The binder covered a surface of the Cyclophilin TM1367-like domain-containing protein from Fonsibacter where two tryptophans, carried on strands, lie alongside loops bearing proline, valine and isoleucine. Polar and charged side chains border this largely hydrophobic patch.

The target sequence, possibly a single domain of the protein, was: MLLKFDNFEIKLNLDKSETALKLAKLSSFKAQINTWGEEIYFETTNLGIKPDKNARDIVTFGEVAYWCEGHSIAIGFGKTPVSIDNEIRLVSKVNVFATFFTSAKILNNLKKLDNNHRVNVIM

The starting design, a 66-residue minibinder, was: NKESRLSIKIYIMKEVVKIFYERLIKVIKDPSLSEEEIKEKVKKLIERFDEIMADLEPEFIEILRQ

Predicted complex (target, then binder):
Amino acid sequence: MLLKFDNFEIKLNLDKSETALKLAKLSSFKAQINTWGEEIYFETTNLGIKPDKNARDIVTFGEVAYWCEGHSIAIGFGKTPVSIDNEIRLVSKVNVFATFFTSAKILNNLKKLDNNHRVNVIM
Amino acid sequence: NKESRLSIKIYIMKEVVKIFYERLIKVIKDPSLSEEEIKEKVKKLIERFDEIMADLEPEFIEILRQ
């Protein structure tokens, strides 16, 4: 799975979770980006993905998660409105299903995204 | 669509309320905190909650206008 933004891209390394297996069956699609502090998220079609036993609301930069209630892929890369200290805290528990190689360039590009930007999800 | 966006916004607001309620209770019940420490922590929690809701409320109203 490849996330293409206007000026950069992120290659996802999907794990073997039920969440990752379901998402890997998607056709390529485009979505509008939503932001919440230093987090982006964007909607998928509803695949009936449920919170798994390892779901958590704190993530690290380099993890990609699925927010089941919002039917969305999410990337936390810094503080959100509900963070304590430097934690990356999402509004609810999420299923981490992928990782990517981080860099300062990727971090800086993620910080520039807003609701007027789109992502092209290439399978 | 407008209905899906409203539902997501309401969900986020409910979760923020739940998060801050749980944080408030933990501070009030923490036996290691002095009365002055509780007062300061409660004040900061309320201020942060108000800031978050002030940002979310205009987005909610904007969706209703569409």
């Amino acid at each position: 799975m490849l996330l293409k933004f206007d000026n950069f891209e992120i290659k996802l390394n999907l794990d073997k979770s039920e969440t990752a297996l379901k998402l890997a069956k998607l056709s390529s699609f485009k979505a509008q980006i939503n932001t919440w502090g230093e987090e982006i998220y964007f909607e998928t079609t509803n695949l009936g993905i449920k919170p798994d036993k390892n779901a958590r609301d704190i993530v690290t930069f380099g993890e990609v998660a699925y927010w089941c209630e919002g039917h969305s892929i999410a990337i936390g890369f810094g503080k959100t409105p509900v963070s304590i200290d430097n934690e990356i805290r999402l509004v609810s528990k999420v299923n981490v299903f992928a990782t990517f190689f981080t860099s300062a360039k990727i971090l800086n590009n993620l910080k520039k995204l807003d609701n007027n930007h789109r992502v092209n999800v290439i399978m | 669509n407008k209905e899906s966006r409203l539902s997501i916004k309401i969900y986020i607001m409910k979760e923020v309320v739940k998060i801050f309620y749980e944080r408030l209770i933990k501070v009030i019940k923490d036996p290691s905190l002095s009365e002055e420490e509780i007062k300061e922590k409660v004040k900061k929690l309320i201020e942060r909650f108000d800031e978050i809701m002030a940002d979310l409320e205009p987005e909610f109203i904007e969706i209703l206008r569409q």

The binder's first helix laid I8, Y11, I12, E15, V16, I19 and R23 across the target, from W67 and W36 to the loop residues V91, V82 and I84. From its second helix, R48 and I52 met target P81. All structures and binding effects described here came from computation, and none from experiment. Each round mutated the incumbent, the best design up to that point, and was judged against it.

## Round 1: I19V+R48M

Binder I19 rested against target V82 and V91, while binder R48 lay against target P81 and hydrogen-bonded to its backbone. Mutating both was predicted to be very harmful, and the starting design stayed. The shorter valine reached only V82, methionine merely grazed P81, and binder V16 lost target W36. Lost reach and the missing hydrogen bond may both have contributed.

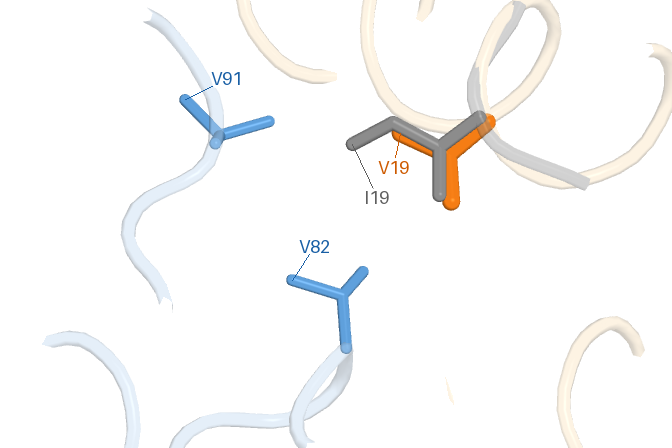
I19V beside target V82 and V91, with the old side chain in gray, the new one in orange and target residues in blue. Each close-up shows one of several predicted models, with close polar atoms joined by dashes; the text follows the consensus of the predictions, so the two can differ.

## Round 2: I52V

In the second helix, binder I52 leaned on target P81. Trimming it to valine was predicted to be harmless, though it did not displace the incumbent. Valine still met the proline, suggesting that the extra carbon of isoleucine added little.

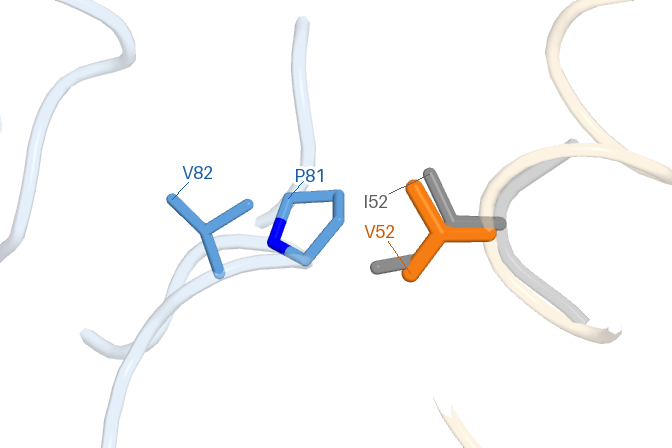
I52V with target P81 and V82.

## Round 3: R23Q+I52Q

Binder R23 hydrogen-bonded to the backbone of target V82 and lay against I84, close to the like charge of R89; binder I52 touched target P81. The two glutamines were predicted to be severely harmful and were discarded. The binder could not be placed reliably, so no new contacts could be read. Losing the arginine's hold or putting an amide against the proline could each have been responsible.

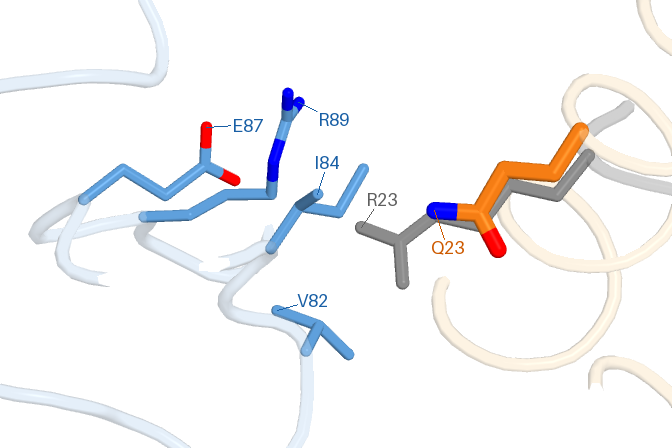
R23Q near target V82, I84, E87 and R89.

## Round 4: S4R

Near the start of the first helix, binder S4 only brushed target E43. Arginine here was predicted to be helpful, and this design became the incumbent. R4 formed a salt bridge with E43, hydrogen-bonded to the backbone of target G70, and both hydrogen-bonded to and lay against target H71. Its long side chain and branched, positive tip apparently engaged a polar edge that serine could hardly reach.

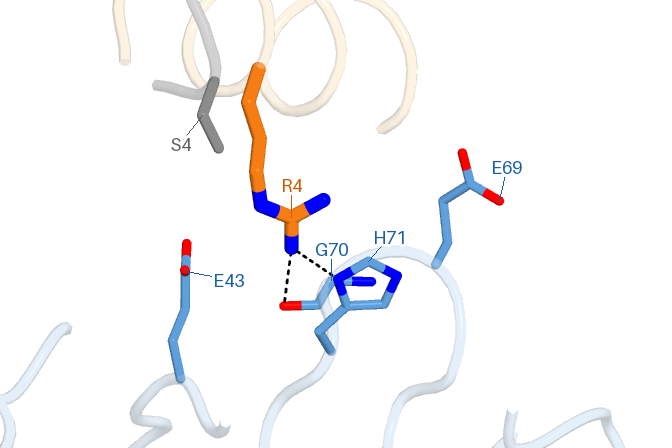
S4R among target E43, E69, G70 and H71.

## Round 5: F20L+R48M

Binder F20 made glancing contact with target V82, and binder R48 held the ring and backbone of target P81. The prediction for this pair was harmful, so it was dropped. L20 had no lasting contact, and M48 settled against V82 instead of P81. Binder V16 also lost target W36, and binder I19 lost target V91. As in round 1, removing R48 accompanied looser packing along the first helix, although neither round isolated it.

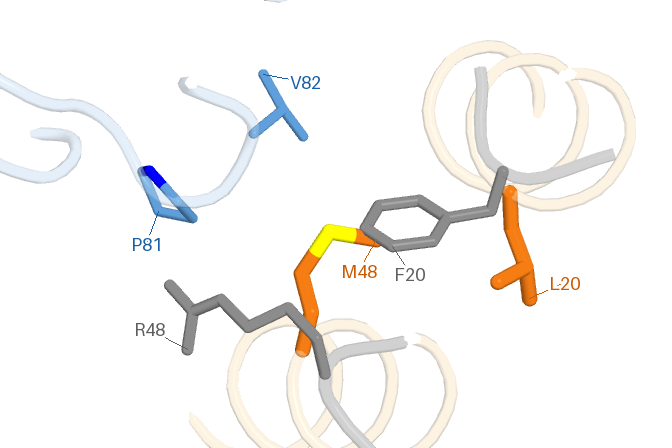
R48M and F20L beside target P81 and V82.

## Round 6: R23K+L56Y

Binder R23 engaged the backbone of target V82 and the side chain of I84, whereas binder L56 scarcely reached target W36. Together the mutations were predicted to be very harmful, leaving the incumbent in place. No trustworthy binding arrangement emerged. Lysine kept the charge but may have lacked arginine's hydrogen-bonding geometry, or the bulky tyrosine may have crowded the interface.

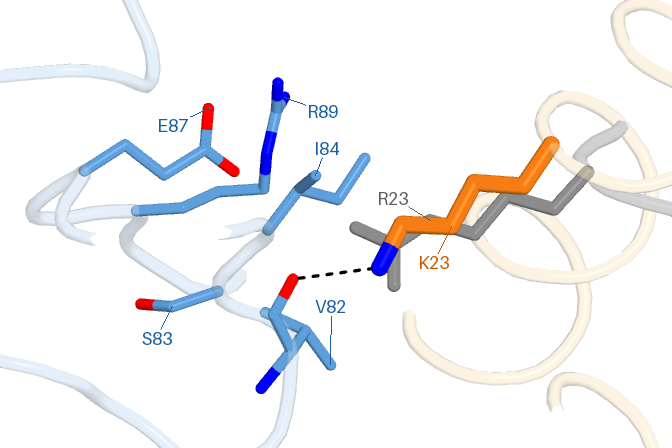
R23K near target V82, S83, I84, E87 and R89.

## Round 7: I52V

The contact between binder I52 and target P81 was tested again, now with R4 present. Valine was once more predicted to be harmless and was not adopted. It preserved the proline contact, which a small branched hydrophobe seemed sufficient to make.

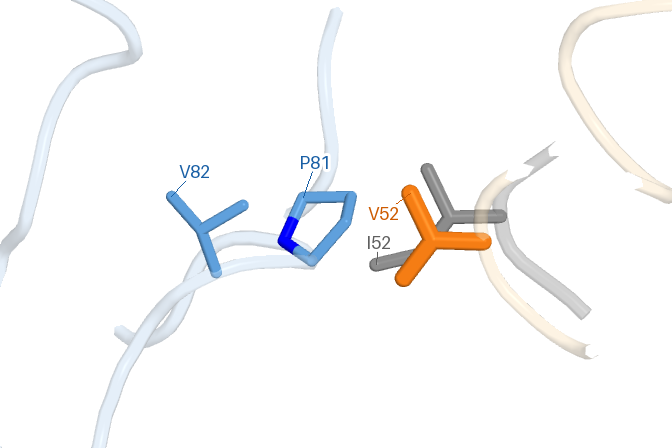
I52V next to target P81 and V82.

## Round 8: R4K+I12N

Binder R4 linked target E43, G70 and H71, and binder I12 sat against target W67. This combination was set aside, having been predicted to be strongly harmful. Lysine retained the E43 salt bridge but lost G70 and H71, while asparagine still touched W67. A single amino group probably could not replace arginine's several hydrogen-bond donors, and a small amide may have suited the tryptophan poorly.

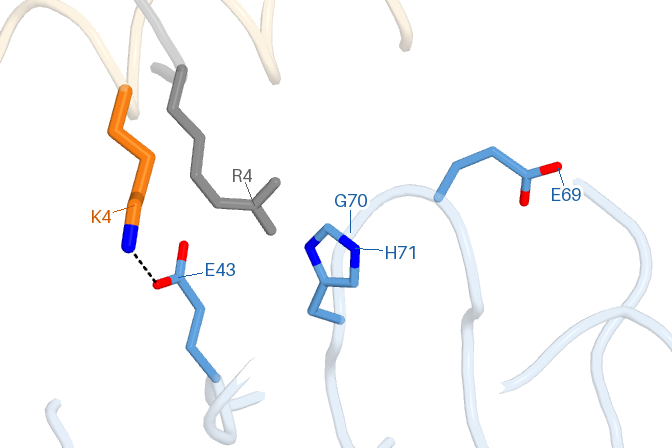
R4K among target E43, E69, G70 and H71.

## Round 9: Y11F+P58K

Binder Y11 lay against target W67, E69 and S92 and hydrogen-bonded to the serine; binder P58, in the second helix, had no persistent target contact. The pair was predicted to be helpful, and both mutations were carried forward. F11 kept the same neighbours without the hydrogen bond, K58 stayed clear of the target, and binder I12 gained target V91. The hydroxyl thus seemed dispensable, but the benefit could have come from closer packing or from replacing a helical proline.

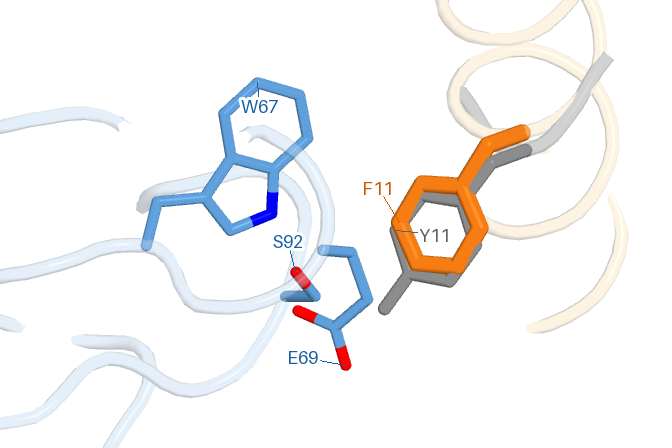
Y11F with target W67, E69 and S92.

## Round 10: I12M+E22K+E35Q

Binder I12 now touched target W36, W67 and V91, while binder E22 and E35 had no regular partners on the target. The three mutations were predicted to be helpful and together made the new incumbent. M12 kept both tryptophans but gave up V91; K22 and Q35 remained off the interface. The contacts did not explain the gain. Flexible methionine may have fitted the rings better, or the binder's more positive charge may have mattered.

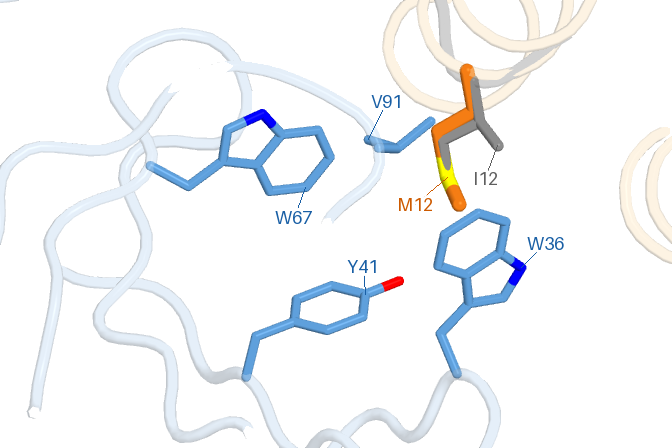
I12M amid target W36, Y41, W67 and V91.

## Round 11: V16W+I52D

Binder V16 rested on target W36, and binder I52 on target P81. Changing both was predicted to be highly harmful, and neither change was kept. W16 contacted P81 and V82 instead of W36, and D52 remained against P81. Binder R4 and I8 gained packing with target E43, and binder K9 a hydrogen bond to target Y41, but binder R48 lost its packing against P81 and binder E15 lost target S92. The large ring may have shifted the binder, and a carboxylate was probably a poor neighbour for proline.

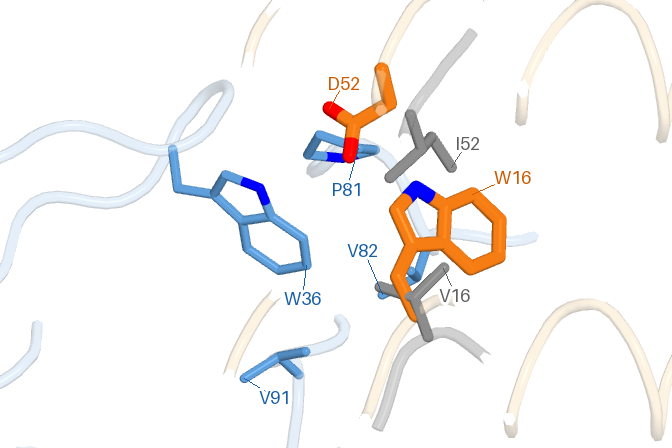
V16W and I52D with target W36, P81, V82 and V91.

## Round 12: I19D+I52V

Binder I19 and I52 met adjacent target residues, V82 and P81 respectively. The predicted effect was very harmful, and the incumbent stood. V52 held the proline, but D19 only skimmed V82 and target R89. Since I52V alone had been harmless in earlier designs, the aspartate was the likely cause, placing a charge where hydrophobic packing had been.

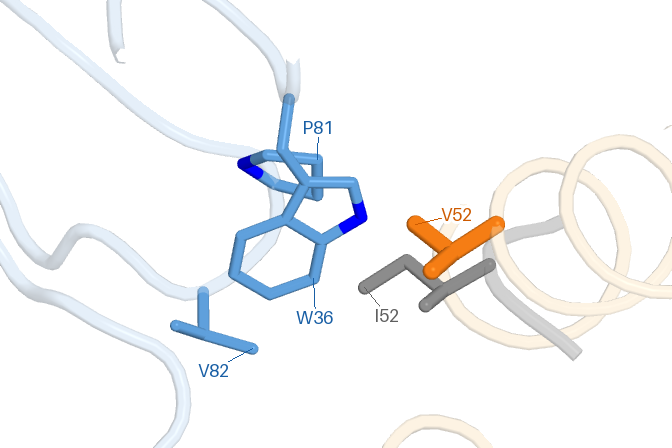
I52V near target W36, P81 and V82.

## Round 13: R4S+M12L+I52F

Binder R4 bound the target's polar edge, M12 spanned target W36 and W67, and I52 covered target P81. This set was predicted to be severely harmful and went no further. S4 offered just a hydrogen bond to target E43, L12 exchanged W67 for V91, and F52 left P81 for W36. Despite new contacts elsewhere, binder F11 and E15 lost target S92, and binder R48 no longer lay against P81. Undoing the helpful S4R probably accounted for part of the decline.

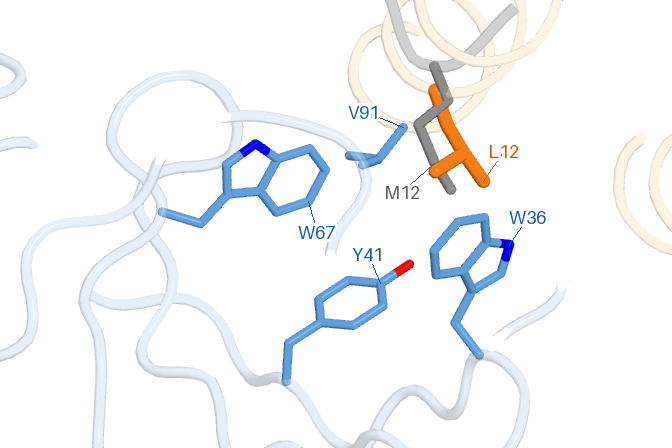
M12L amid target W36, Y41, W67 and V91.

## Round 14: M12Q+I19A+R48H

Binder M12 contacted both target tryptophans, I19 touched target V82, and R48 gripped target P81. These substitutions were rejected, with a strongly harmful predicted effect. Q12 met target W36 and V91 and hydrogen-bonded to Y41, but lost W67. A19 still reached V82, whereas H48 hardly met P81 and lacked the backbone hydrogen bond. New contacts from binder R23 and L56 apparently could not offset weakening at several sites.

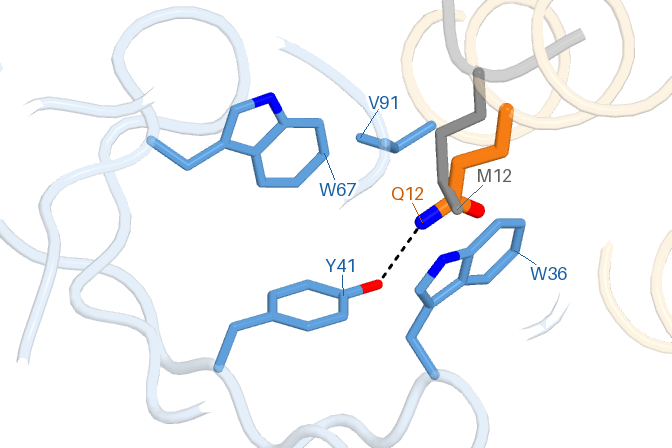
M12Q with target W36, Y41, W67 and V91.

## Round 15: E15N

Midway along the first helix, binder E15 lay against target V91 and S92. Asparagine was predicted to be harmless, and glutamate was retained. N15 kept V91 and lost S92, implying that neither the negative charge nor the serine contact contributed much.

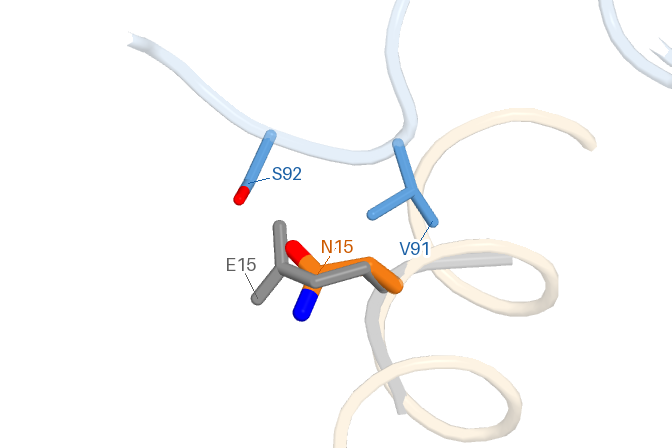
E15N beside target V91 and S92.

## Round 16: M12L+R48N

Binder M12 bridged target W36 and W67, and binder R48 both covered and hydrogen-bonded to target P81. Their joint replacement was predicted to be very harmful and was not kept. L12 touched W67 and V91, leaving W36, which binder V16 also lost. N48 preserved the backbone hydrogen bond without the packing. As in round 13, leucine reached only one tryptophan, though asparagine's shortness may equally have been costly.

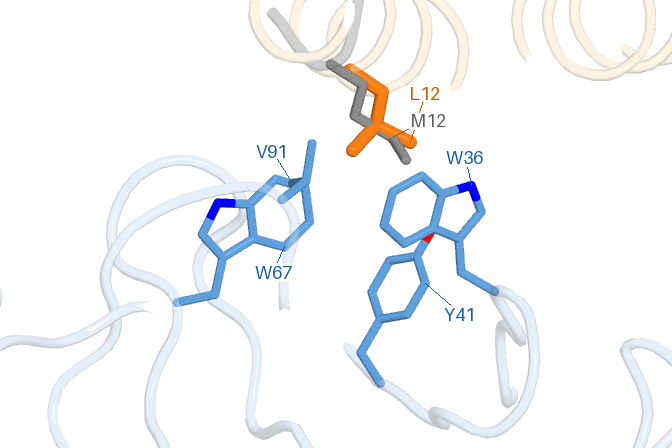
M12L near target W36, Y41, W67 and V91.

## Round 17: K9R+M12F+E15V

Binder K9 grazed target Y41, M12 lay across the tryptophans, and E15 met target V91 and S92. Computation marked the trio as highly harmful, so the incumbent continued. R9 still only grazed Y41, V15 kept V91 alone, and F12 touched target W36, Y41, W67 and V91. However, binder I8 lost W67, V16 lost W36 and F11 traded S92 for V91. The rigid new ring may have won its contacts by pushing its neighbours away.

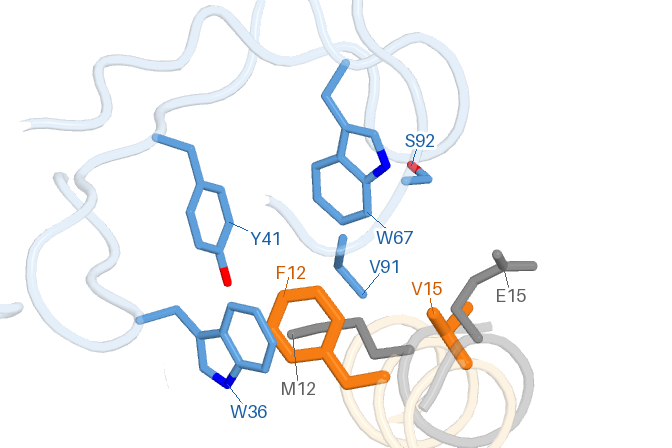
M12F and E15V with target W36, Y41, W67, V91 and S92.

## Round 18: I8Y

Binder I8, a helical turn from R4, rested against target W67 and G70. The predicted effect of tyrosine was harmless, and isoleucine stayed. Y8 left W67, lay against target E43 and G70, and hydrogen-bonded to E43, H71 and the G70 backbone. R4 meanwhile lost its hydrogen bond to H71, so the two side chains seemed to compete for partners, with gains and losses cancelling.

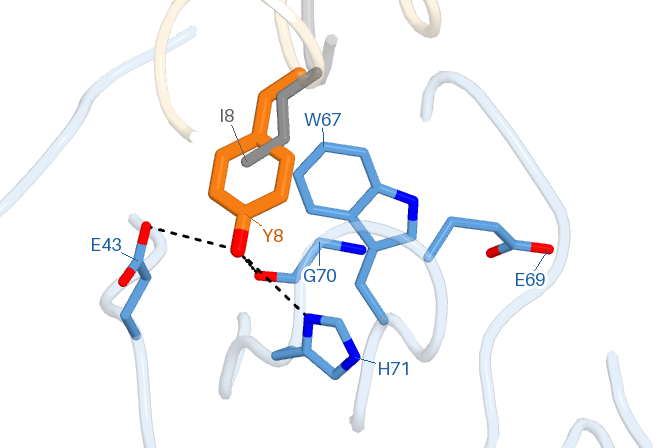
I8Y among target E43, W67, E69, G70 and H71.

## Round 19: F11L

Binder F11 covered target W67, E69 and S92. Leucine was predicted to be harmless but did not replace it. L11 kept W67 and E69 while losing S92. Binder I8 gained target E43 and binder K9 hydrogen-bonded to target Y41, while binder R4 lost its H71 hydrogen bond and binder E15 approached the like charge of E69. Hydrophobic bulk appeared sufficient here without an aromatic ring.

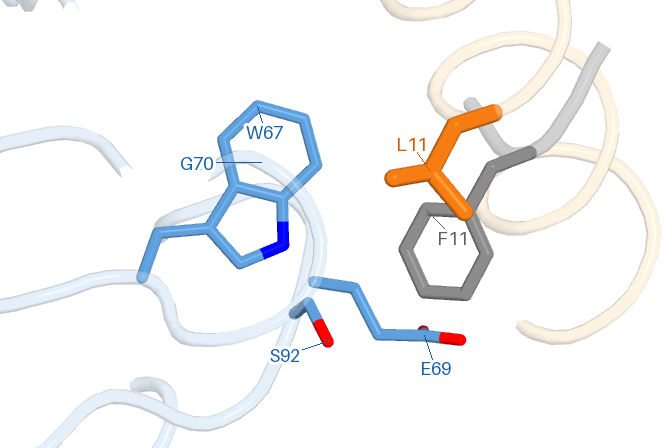
F11L with target W67, E69, G70 and S92.

## The resulting design

The best design overall was the incumbent from round 10, carrying S4R+Y11F+I12M+E22K+E35Q+P58K. It was predicted to be far better than the start, and its interface was modelled with confidence.

Its sequence was: NKERRLSIKIFMMKEVVKIFYKRLIKVIKDPSLSQEEIKEKVKKLIERFDEIMADLEKEFIEILRQ

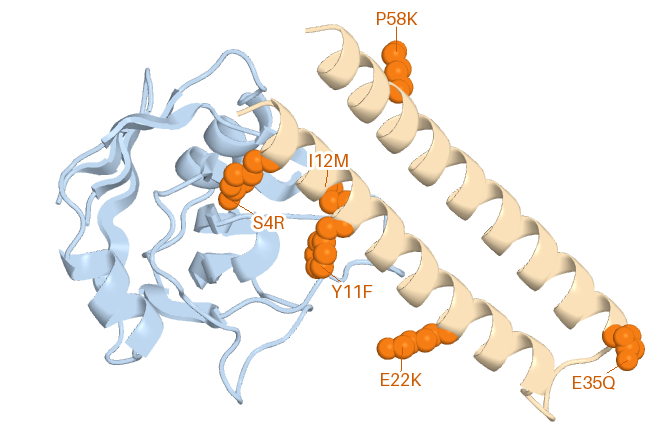
The whole final complex, with the target in pale blue, the binder in pale orange and side chains that differ from the start as orange spheres.

## What the target asked of a binder

The predictions favored a hydrophobic centre flanked by arginines. The clearest preference was for arginine at binder position 4, reaching target E43, G70 and H71. Binder R23 and R48 held the backbone of the target loop at V82 and P81. Every design replacing either fared worse, although each carried other mutations too.

In the centre, the favored binder residues were methionine at 12, spanning target W36 and W67, valine at 16 against W36, and isoleucine at 19 against target V82. The case for these also rested on combined mutations. Other binder positions were more permissive: isoleucine or tyrosine served at 8, phenylalanine or leucine at 11, glutamate or asparagine at 15, and isoleucine or valine at 52.

The predictions argued against charged or polar residues at binder positions 12, 19 and 52, large rings at 12, 16 and 52, and shorter substitutes for the arginines. Extra contacts brought no predicted benefit when they came at the expense of existing ones.